Q: The target is a fibronectin type III domain-containing protein from the Bacteroidota/Chlorobiota group, possibly just one domain of it: MAFLAGCGGAGANGDEDGNGDRDGDEPTAPAAPSGLEGTSLDGAVELTWEAVEEAEEYDVYRDTESGVDASGEPLVEGRSETGYTDDSAENGTTYYYVVTAVGAEGNESDPSGEVEKTPFDEPPSRPE

The starting binder is a nanobody: EVQLVESGGGLVQAGGSLRLSCVASGIISSLSHGAWYRQPPGNERDWVATIAPFATRYADSVKGRFTVSRDNAKNTLYLQMNSLEPEDTATYYCWDYNEFIWGQGTLVTVSS

Computed backbone of the complex, before any changes:
Amino acid sequence: MAFLAGCGGAGANGDEDGNGDRDGDEPTAPAAPSGLEGTSLDGAVELTWEAVEEAEEYDVYRDTESGVDASGEPLVEGRSETGYTDDSAENGTTYYYVVTAVGAEGNESDPSGEVEKTPFDEPPSRPE
Amino acid sequence: EVQLVESGGGLVQAGGSLRLSCVASGIISSLSHGAWYRQPPGNERDWVATIAPFATRYADSVKGRFTVSRDNAKNTLYLQMNSLEPEDTATYYCWDYNEFIWGQGTLVTVSS
Repeated sequence: MAFLAGCGGAGANGDEDGNGDRDGDEPTAPAAPSGLEGTSLDGAVELTWEAVEEAEEYDVYRDTESGVDASGEPLVEGRSETGYTDDSAENGTTYYYVVTAVGAEGNESDPSGEVEKTPFDEPPSRPE
Repeated sequence: EVQLVESGGGLVQAGGSLRLSCVASGIISSLSHGAWYRQPPGNERDWVATIAPFATRYADSVKGRFTVSRDNAKNTLYLQMNSLEPEDTATYYCWDYNEFIWGQGTLVTVSS
């Protein structure tokens, strides 16, 4: 049993040290957004949330199942405003949304509370 | 209780313009998420436009001719209607997505 040890395996490639470019002191993501609310519209869902002090932008995630995973591709990213209208939503389909805050260093928060909305094409009645 | 009151309807020649207003009033009033619908005589109600804090949306039949806007200080929605056509003849209704209420309607008649 021979070792290639030569230590060099240490060339385990301490590849670059990475990418903790902000791991100097205390890498802190912004707080998760709070106050996420949705309004069902005809063919759309309007989302609003409370501003997060240290956020530079926000990402919005959507799924048709509860438990939205904010680690995938967002529905929209880089929002500087505290709201978004999802006009790709289909009437009669139930969607779940969360929002994350993104800080100046690109650090992303945990997701907000989840909201469930179903857009619909007819407001409650004005019957003839 | 909240009430919506539309105004600005009337008789206008084809190619003309009108501006409709929808004023929300009451103890607690809000038109942050509102819409305009219209009902042509003898027909079903059709969506016209929606306004929300982060978007406006229009039915294809009115795009480029109608503009919805909002004055938050007055709790008022507006619908500017330009290049009116006879098929725009309808009773126009304001809808509040927050309170789930309709206004009473204002009649627009476009003559050829």

Where do they meet?

A: The site covers target strand residues around Leu41, Glu46 and Thr85, loop residues such as Asp42, and the stretch from Pro123 to Arg126. The nanobody presents its CDR loops and part of its framework. Numbering is sequential along each chain, not an antibody scheme. Every structure and binding outcome here is computed rather than measured.

Q: Taking the starting design as the parent, is the Phe54 to Asn mutant, in CDR2, predicted to bind more or less avidly?

A: Less avidly. Phe54 hydrogen-bonds through its backbone to target Glu46 and lies against Thr48 and the run from Glu81 to Tyr84. With Asn, no reliable complex emerges, perhaps because a small amide cannot cover that surface.

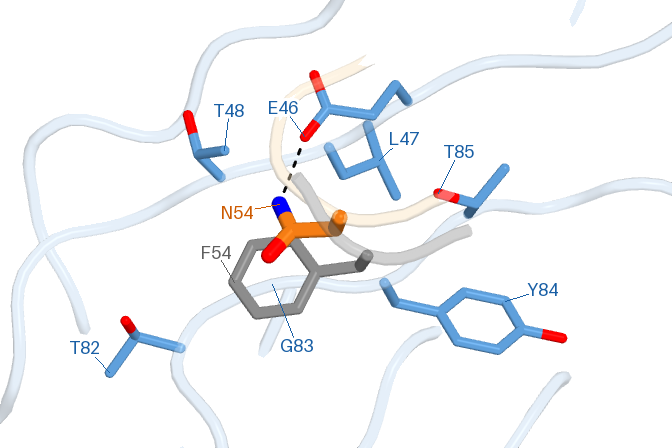
Phe54 to Asn near target Glu46, Thr48 and Gly83, with the old side chain gray, the new one orange and target residues blue. Dashes in these pictures mark polar contacts in a single prediction; only those that persist from model to model count as bonds in the text.

Q: Does Arg57 to Tyr, also in CDR2, push predicted affinity up or down?

A: Down. Arg57 hydrogen-bonds to the backbone of target Asp42 and touches Gly43 and Ala44. The mutant's placement is uncertain; a rigid ring may fit poorly here.

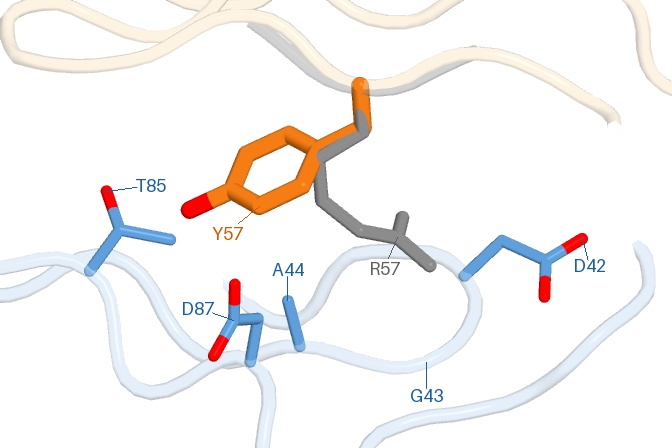
Arg57 to Tyr, laid onto the parent's pose, near target Asp42, Ala44 and Asp87.

Q: How would you describe the expected impact of Arg57 to Leu?

A: Positive, most likely. Leu gives up the hydrogen bond to target Asp42 and rests against Asp87 instead. That bond is evidently dispensable, and a compact aliphatic side chain may fit better than either Arg or Tyr. This mutant becomes the parent.

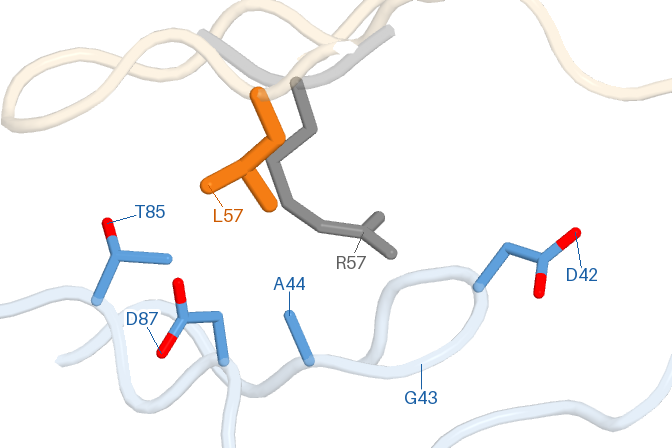
Arg57 to Leu near target Asp42, Thr85 and Asp87.

Q: Should the Phe54 to Arg mutant bind worse than the parent in the predictions?

A: Yes, far worse. The backbone bond to target Glu46 and the contact with Gly83 survive, but those with Thr48, Glu81 and Thr82 go. Binder Thr50 reaches target Leu41, while binder His33 and Leu57 lose contacts. Despite the acidic neighbours, positive charge seems a poor replacement for the ring.

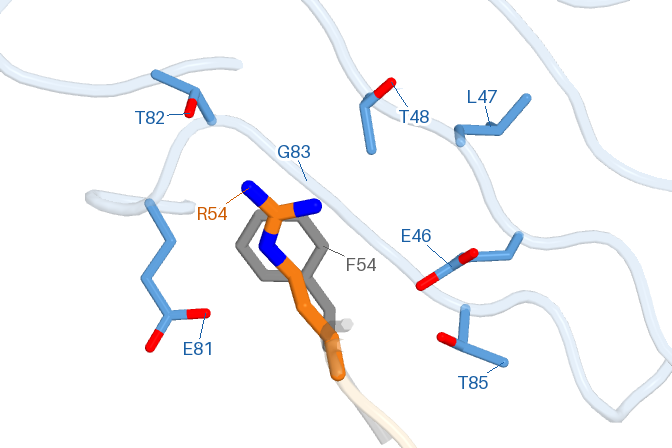
Phe54 to Arg near target Glu46, Glu81 and Gly83.

Q: How is modelled binding affected by Ser32 to Lys, in CDR1?

A: Positively, and Lys32 is carried forward. Neither side chain holds a steady target contact. Elsewhere, binder Ala52 eases away from target Glu46, and binder Arg45 approaches the like-charged target Arg126. These shifts don't explain the gain, though added positive charge may suit such an acidic target.

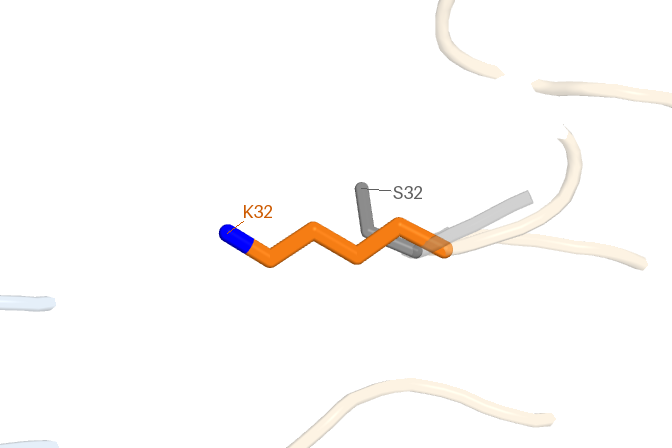
Ser32 to Lys, with no target residue close enough to draw.

Q: Is Ala52 to Gly, in CDR2, likely to harm predicted binding?

A: Yes, severely. Ala52 only grazes target Leu41 and Glu46, yet without its methyl group the nanobody has no dependable placement. Glycine's flexibility may unsettle the loop that carries Phe54.

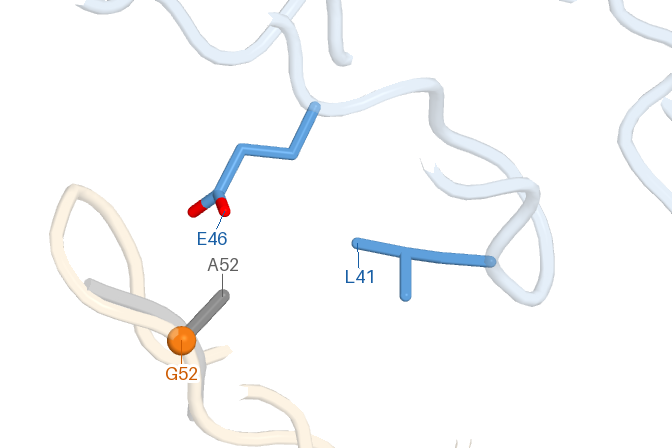
Ala52 to Gly near target Leu41 and Glu46.

Q: With Pro53 to Leu in CDR2 and Glu99 to Arg in CDR3, is binding expected to be more or less avid?

A: More avid, and both substitutions join the parent. Leu53 keeps proline's contact with target Glu46 and adds a backbone hydrogen bond to it, plausibly through the amide hydrogen that proline lacks. Position 99 has no steady contact either way, but its charge turns positive. Binder Arg45 also moves away from target Arg126. Neither substitution can take sole credit.

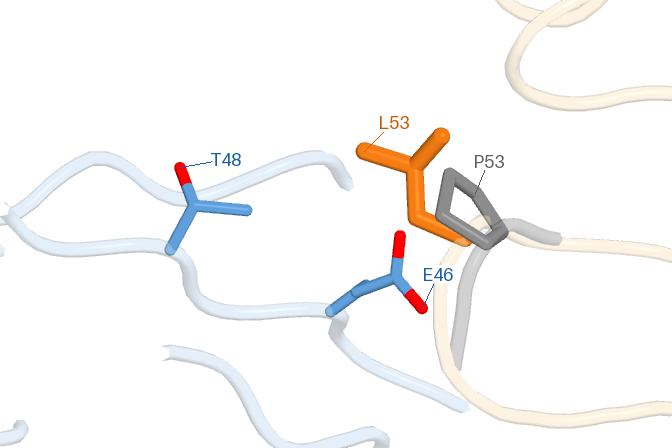
Pro53 to Leu near target Glu46 and Thr48.

Q: Does Ser29 to Leu, in CDR1, move computed affinity up or down?

A: Neither direction, it seems. Both side chains stay clear of the target, so the extra hydrophobic surface has no partner there. Binder Phe54 loses contact with target Thr48 at no evident cost. The parent keeps Ser29.

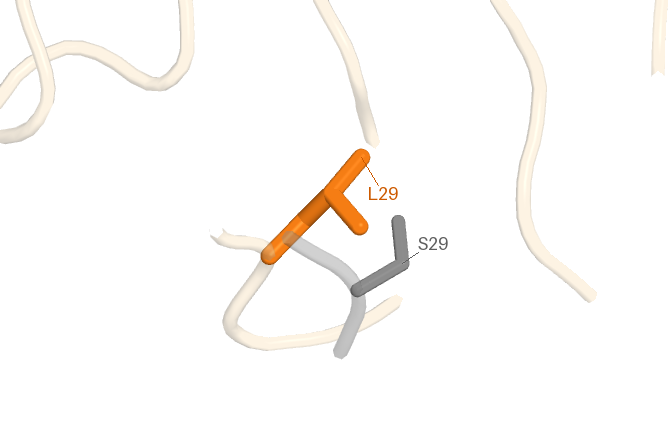
Ser29 to Leu, with no target residue close enough to draw.

Q: What is the predicted impact of Leu53 to Phe together with Phe54 to Ser?

A: Strongly negative, most likely. In the parent, both positions bond through their backbones to target Glu46; the mutant yields no trustworthy complex. Losing the ring at 54 is a plausible cause, given the earlier mutants, but Phe53 may contribute.

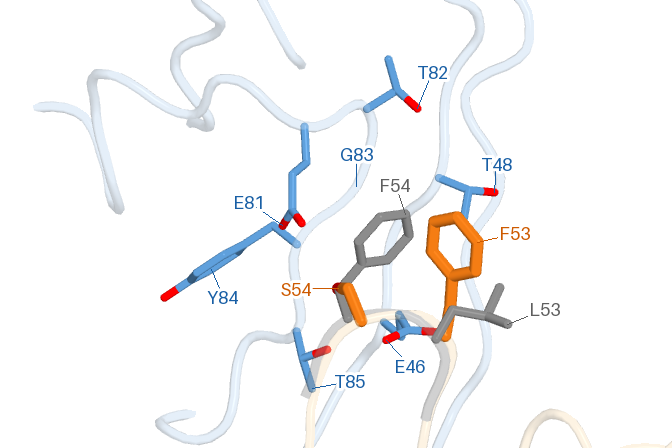
Leu53 to Phe and Phe54 to Ser, laid onto the parent's pose, near target Glu46, Thr48 and Gly83.

Q: Is the Tyr97 to Arg mutant, in CDR3, expected to bind worse than the parent?

A: Yes, much worse. Tyr97 lies against target Leu41, Asp42 and Phe120 and hydrogen-bonds to the Asp42 backbone. With Arg, the binding mode is unresolved. This partly hydrophobic patch probably suits an aromatic ring better than a flexible, charged chain.

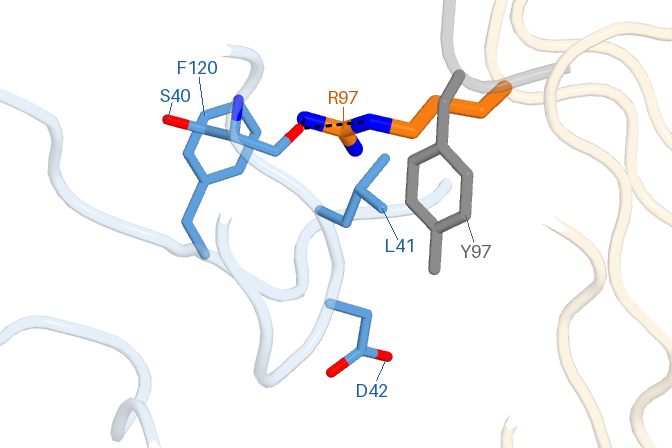
Tyr97 to Arg near target Leu41, Asp42 and Phe120.

Q: How do Phe54 to Met and Leu57 to Pro together affect predicted binding?

A: Very negatively. The parent's contacts, from Phe54 to the target surface around Gly83 and from Leu57 to target Asp87, give way to an uncertain placement. Met lacks a flat face and Pro constrains the backbone, so either could be responsible.

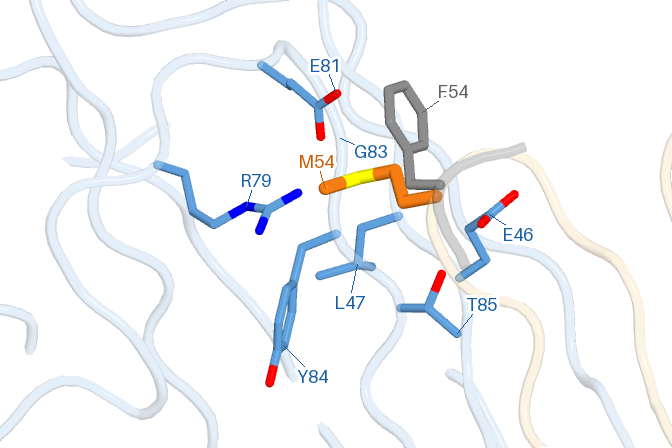
Phe54 to Met, laid onto the parent's pose, near target Glu46, Glu81 and Gly83.

Q: Is Tyr97 to Lys, with neighbouring Asn98 to Thr, likely to be harmful in the model?

A: Yes, very harmful. Lys97 still touches target Leu41 but loses Phe120 and Asp42, hydrogen bond included. Thr98 drops Asn's faint contact with target Thr39, and binder His33 and Phe54 also lose contacts. The result echoes Arg97, though Thr98 may share the blame.

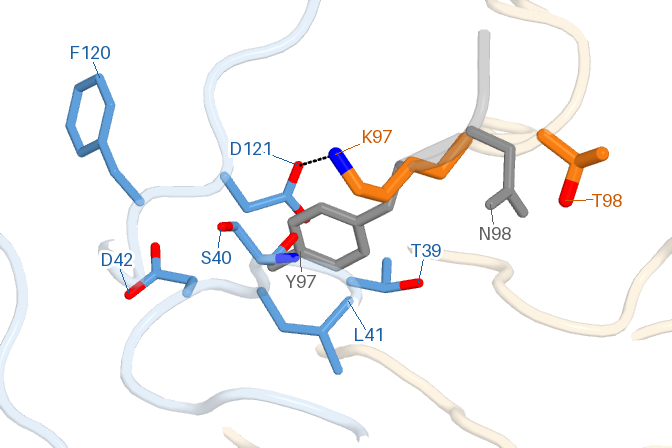
Tyr97 to Lys and Asn98 to Thr near target Thr39, Leu41, Asp42 and Phe120.

Q: Is the Leu53 to Ala mutant predicted to bind more or less avidly?

A: Far less avidly. Ala keeps the backbone bond to target Glu46 but no longer nestles against that residue, and binder Phe54 slips from target Thr48 and Thr82. The bond alone appears insufficient; leucine's bulk may also help seat its neighbour.

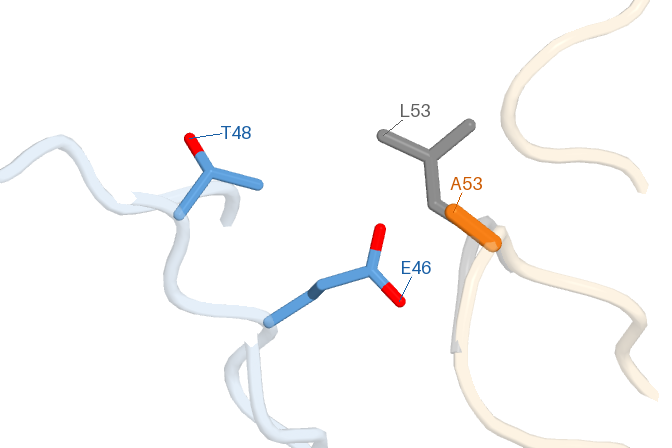
Leu53 to Ala near target Glu46 and Thr48.

Q: Does Ala52 to Leu push expected affinity up or down?

A: Sharply down. Alanine's light touch on target Leu41 and Glu46 is replaced by no convincing complex at all. Since Gly also fares badly, this position seems to need a small side chain that steadies the loop without crowding it.

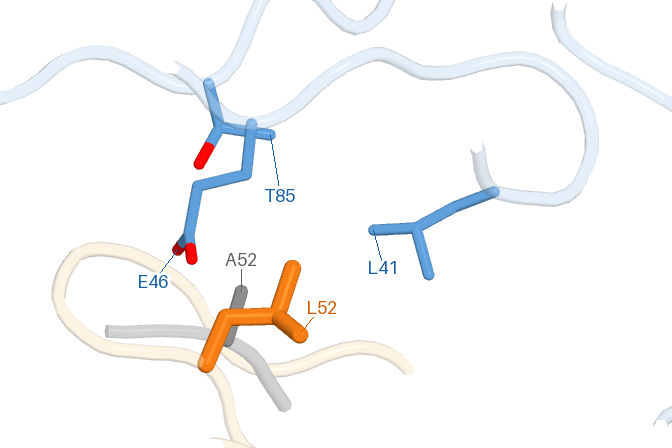
Ala52 to Leu near target Leu41, Glu46 and Thr85.

Q: How would you describe the modelled impact of Leu53 to Phe with Phe100 to Leu in CDR3?

A: Negative, most likely. Phe53 keeps its hold on target Glu46 and spreads onto Glu37, Gly38, Thr39 and Thr48, while binder Lys32 gains a salt bridge to target Glu37. Binder His33, however, trades its hydrogen bond from target Glu46 to Thr39, and binder Tyr37 loses its bond to target Asp42. Position 100 just brushes target Phe120 either way. The lost bonds may outweigh the new contacts, though the substitutions can't be separated.

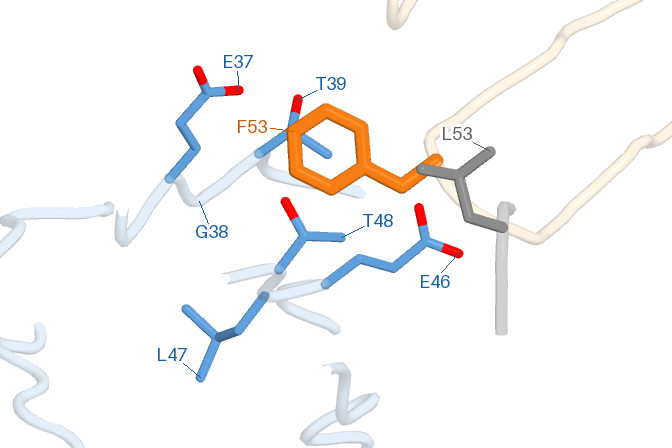
Leu53 to Phe near target Glu37, Thr39, Glu46 and Thr48.

Q: Should the Thr50 to Leu mutant, in CDR2, have worse predicted binding than the parent?

A: No, about the same. Thr50 skims target Leu41, whereas Leu sits against both Leu41 and Asp42. Binder Phe54 loses target Thr48, and the added contact brings no net gain. Thr50 stays.

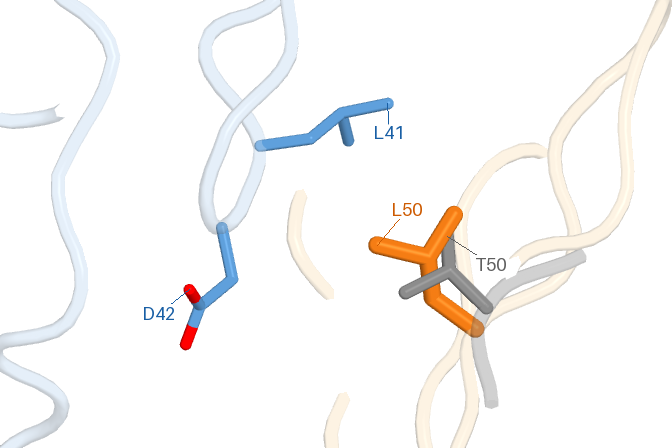
Thr50 to Leu near target Leu41 and Asp42.

Q: How is computed binding affected by Gly34 to Met, in CDR1?

A: Positively, so this mutant becomes the parent. Neither residue makes steady contact with the target, although binder Arg45 now leans on target Arg126. Met may fill space within the nanobody and firm up its binding face, but the contacts don't establish that.

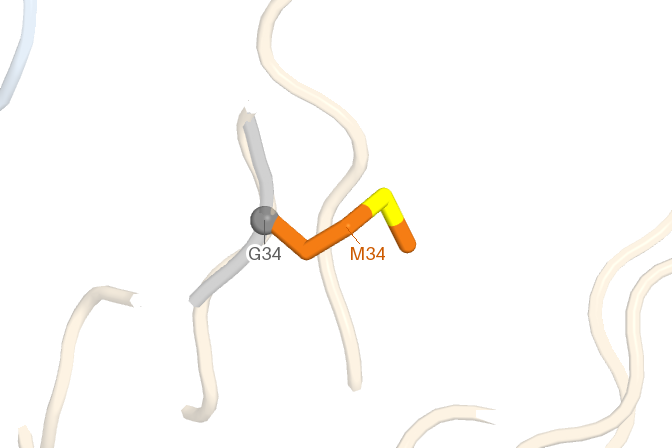
Gly34 to Met, with no target residue close enough to draw.

Q: Is Leu53 to Ile, with Ala55 to Leu in the same loop, expected to be harmful?

A: Yes, very much so. Ile53 preserves the interactions with target Glu46, and Leu55 adds target Asp87 to alanine's contact with Thr85. Yet binder Arg45 loses target Arg126, and binder Tyr97 fits less closely against target Asp42. Branching at 53 or bulk at 55 may shift the whole nanobody.

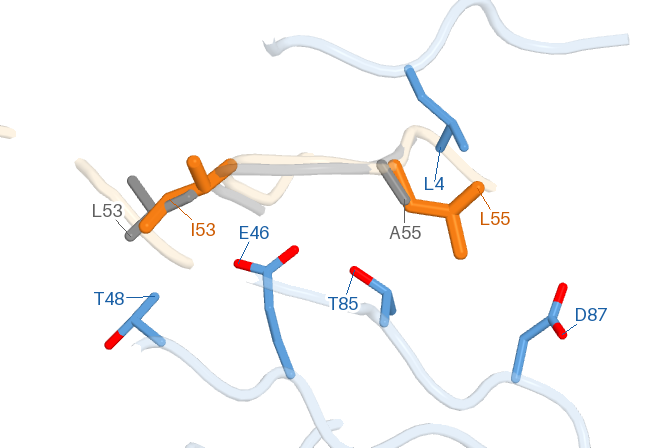
Leu53 to Ile and Ala55 to Leu near target Glu46, Thr85 and Asp87.

Q: Is the Phe54 to Ala mutant predicted to bind more or less avidly?

A: Less avidly. The backbone bond to target Glu46 remains, but the ring's contacts with Glu46, Glu81, Thr82 and Gly83 vanish, as does binder Arg45's with target Arg126. Again, the ring itself seems to matter.

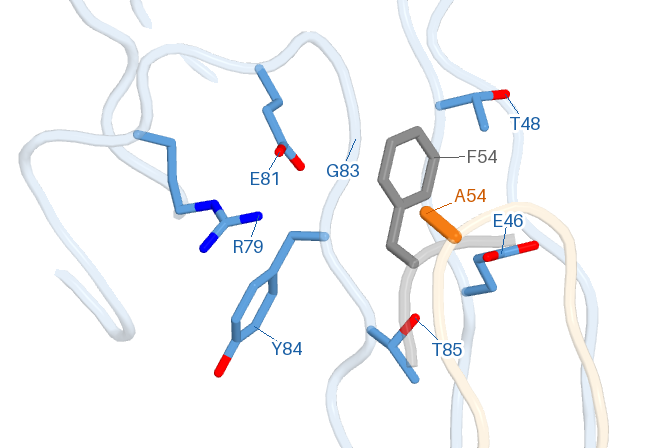
Phe54 to Ala near target Glu46, Glu81 and Gly83.

Q: Which design comes out best overall?

A: The one combining Ser32 to Lys, Gly34 to Met, Pro53 to Leu, Arg57 to Leu and Glu99 to Arg. It is predicted to bind far better than the start, with a confidently modelled interface. Its sequence is: EVQLVESGGGLVQAGGSLRLSCVASGIISSLKHMAWYRQPPGNERDWVATIALFATLYADSVKGRFTVSRDNAKNTLYLQMNSLEPEDTATYYCWDYNRFIWGQGTLVTVSS

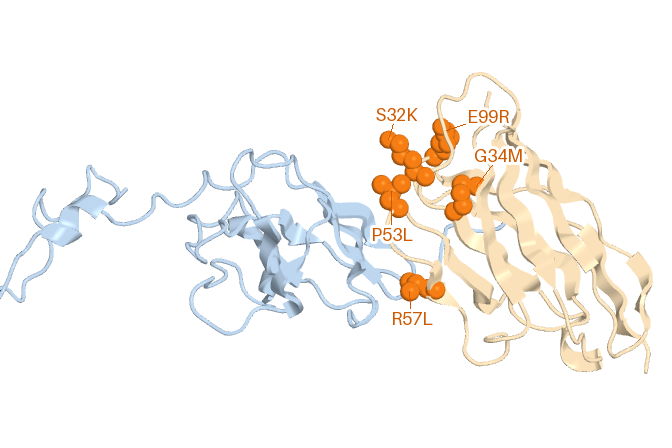
The final complex, with the target pale blue, the binder pale orange and side chains that differ from the start as orange spheres.

Q: What does this target want from a binder?

A: The predictions favor a CDR2 fitted around target Glu46: Ala at 52, Leu at 53, and Phe at 54 covering target Glu81 to Gly83, with backbone hydrogen bonds from 53 and 54. Ala55 meets target Thr85, and aliphatic Leu57 meets Asp87. In CDR3 they favor aromatic Tyr97 against target Leu41 and Asp42.

The binder's His33 and Tyr37 add hydrogen bonds to target Glu46 and Asp42 respectively, while its Trp95 and Trp102 lie along the target's proline-rich tail, though none of these is varied. Away from direct contact, Lys32 and Met34 are favored, as is Arg99 in company with Leu53.

The predictions disfavor replacing Phe54 or Tyr97, shrinking Leu53, resizing Ala52 and putting Tyr at 57. Although the target is acidic, positive charge is a poor trade for those aromatic rings, and extra contacts offer little when existing ones are lost.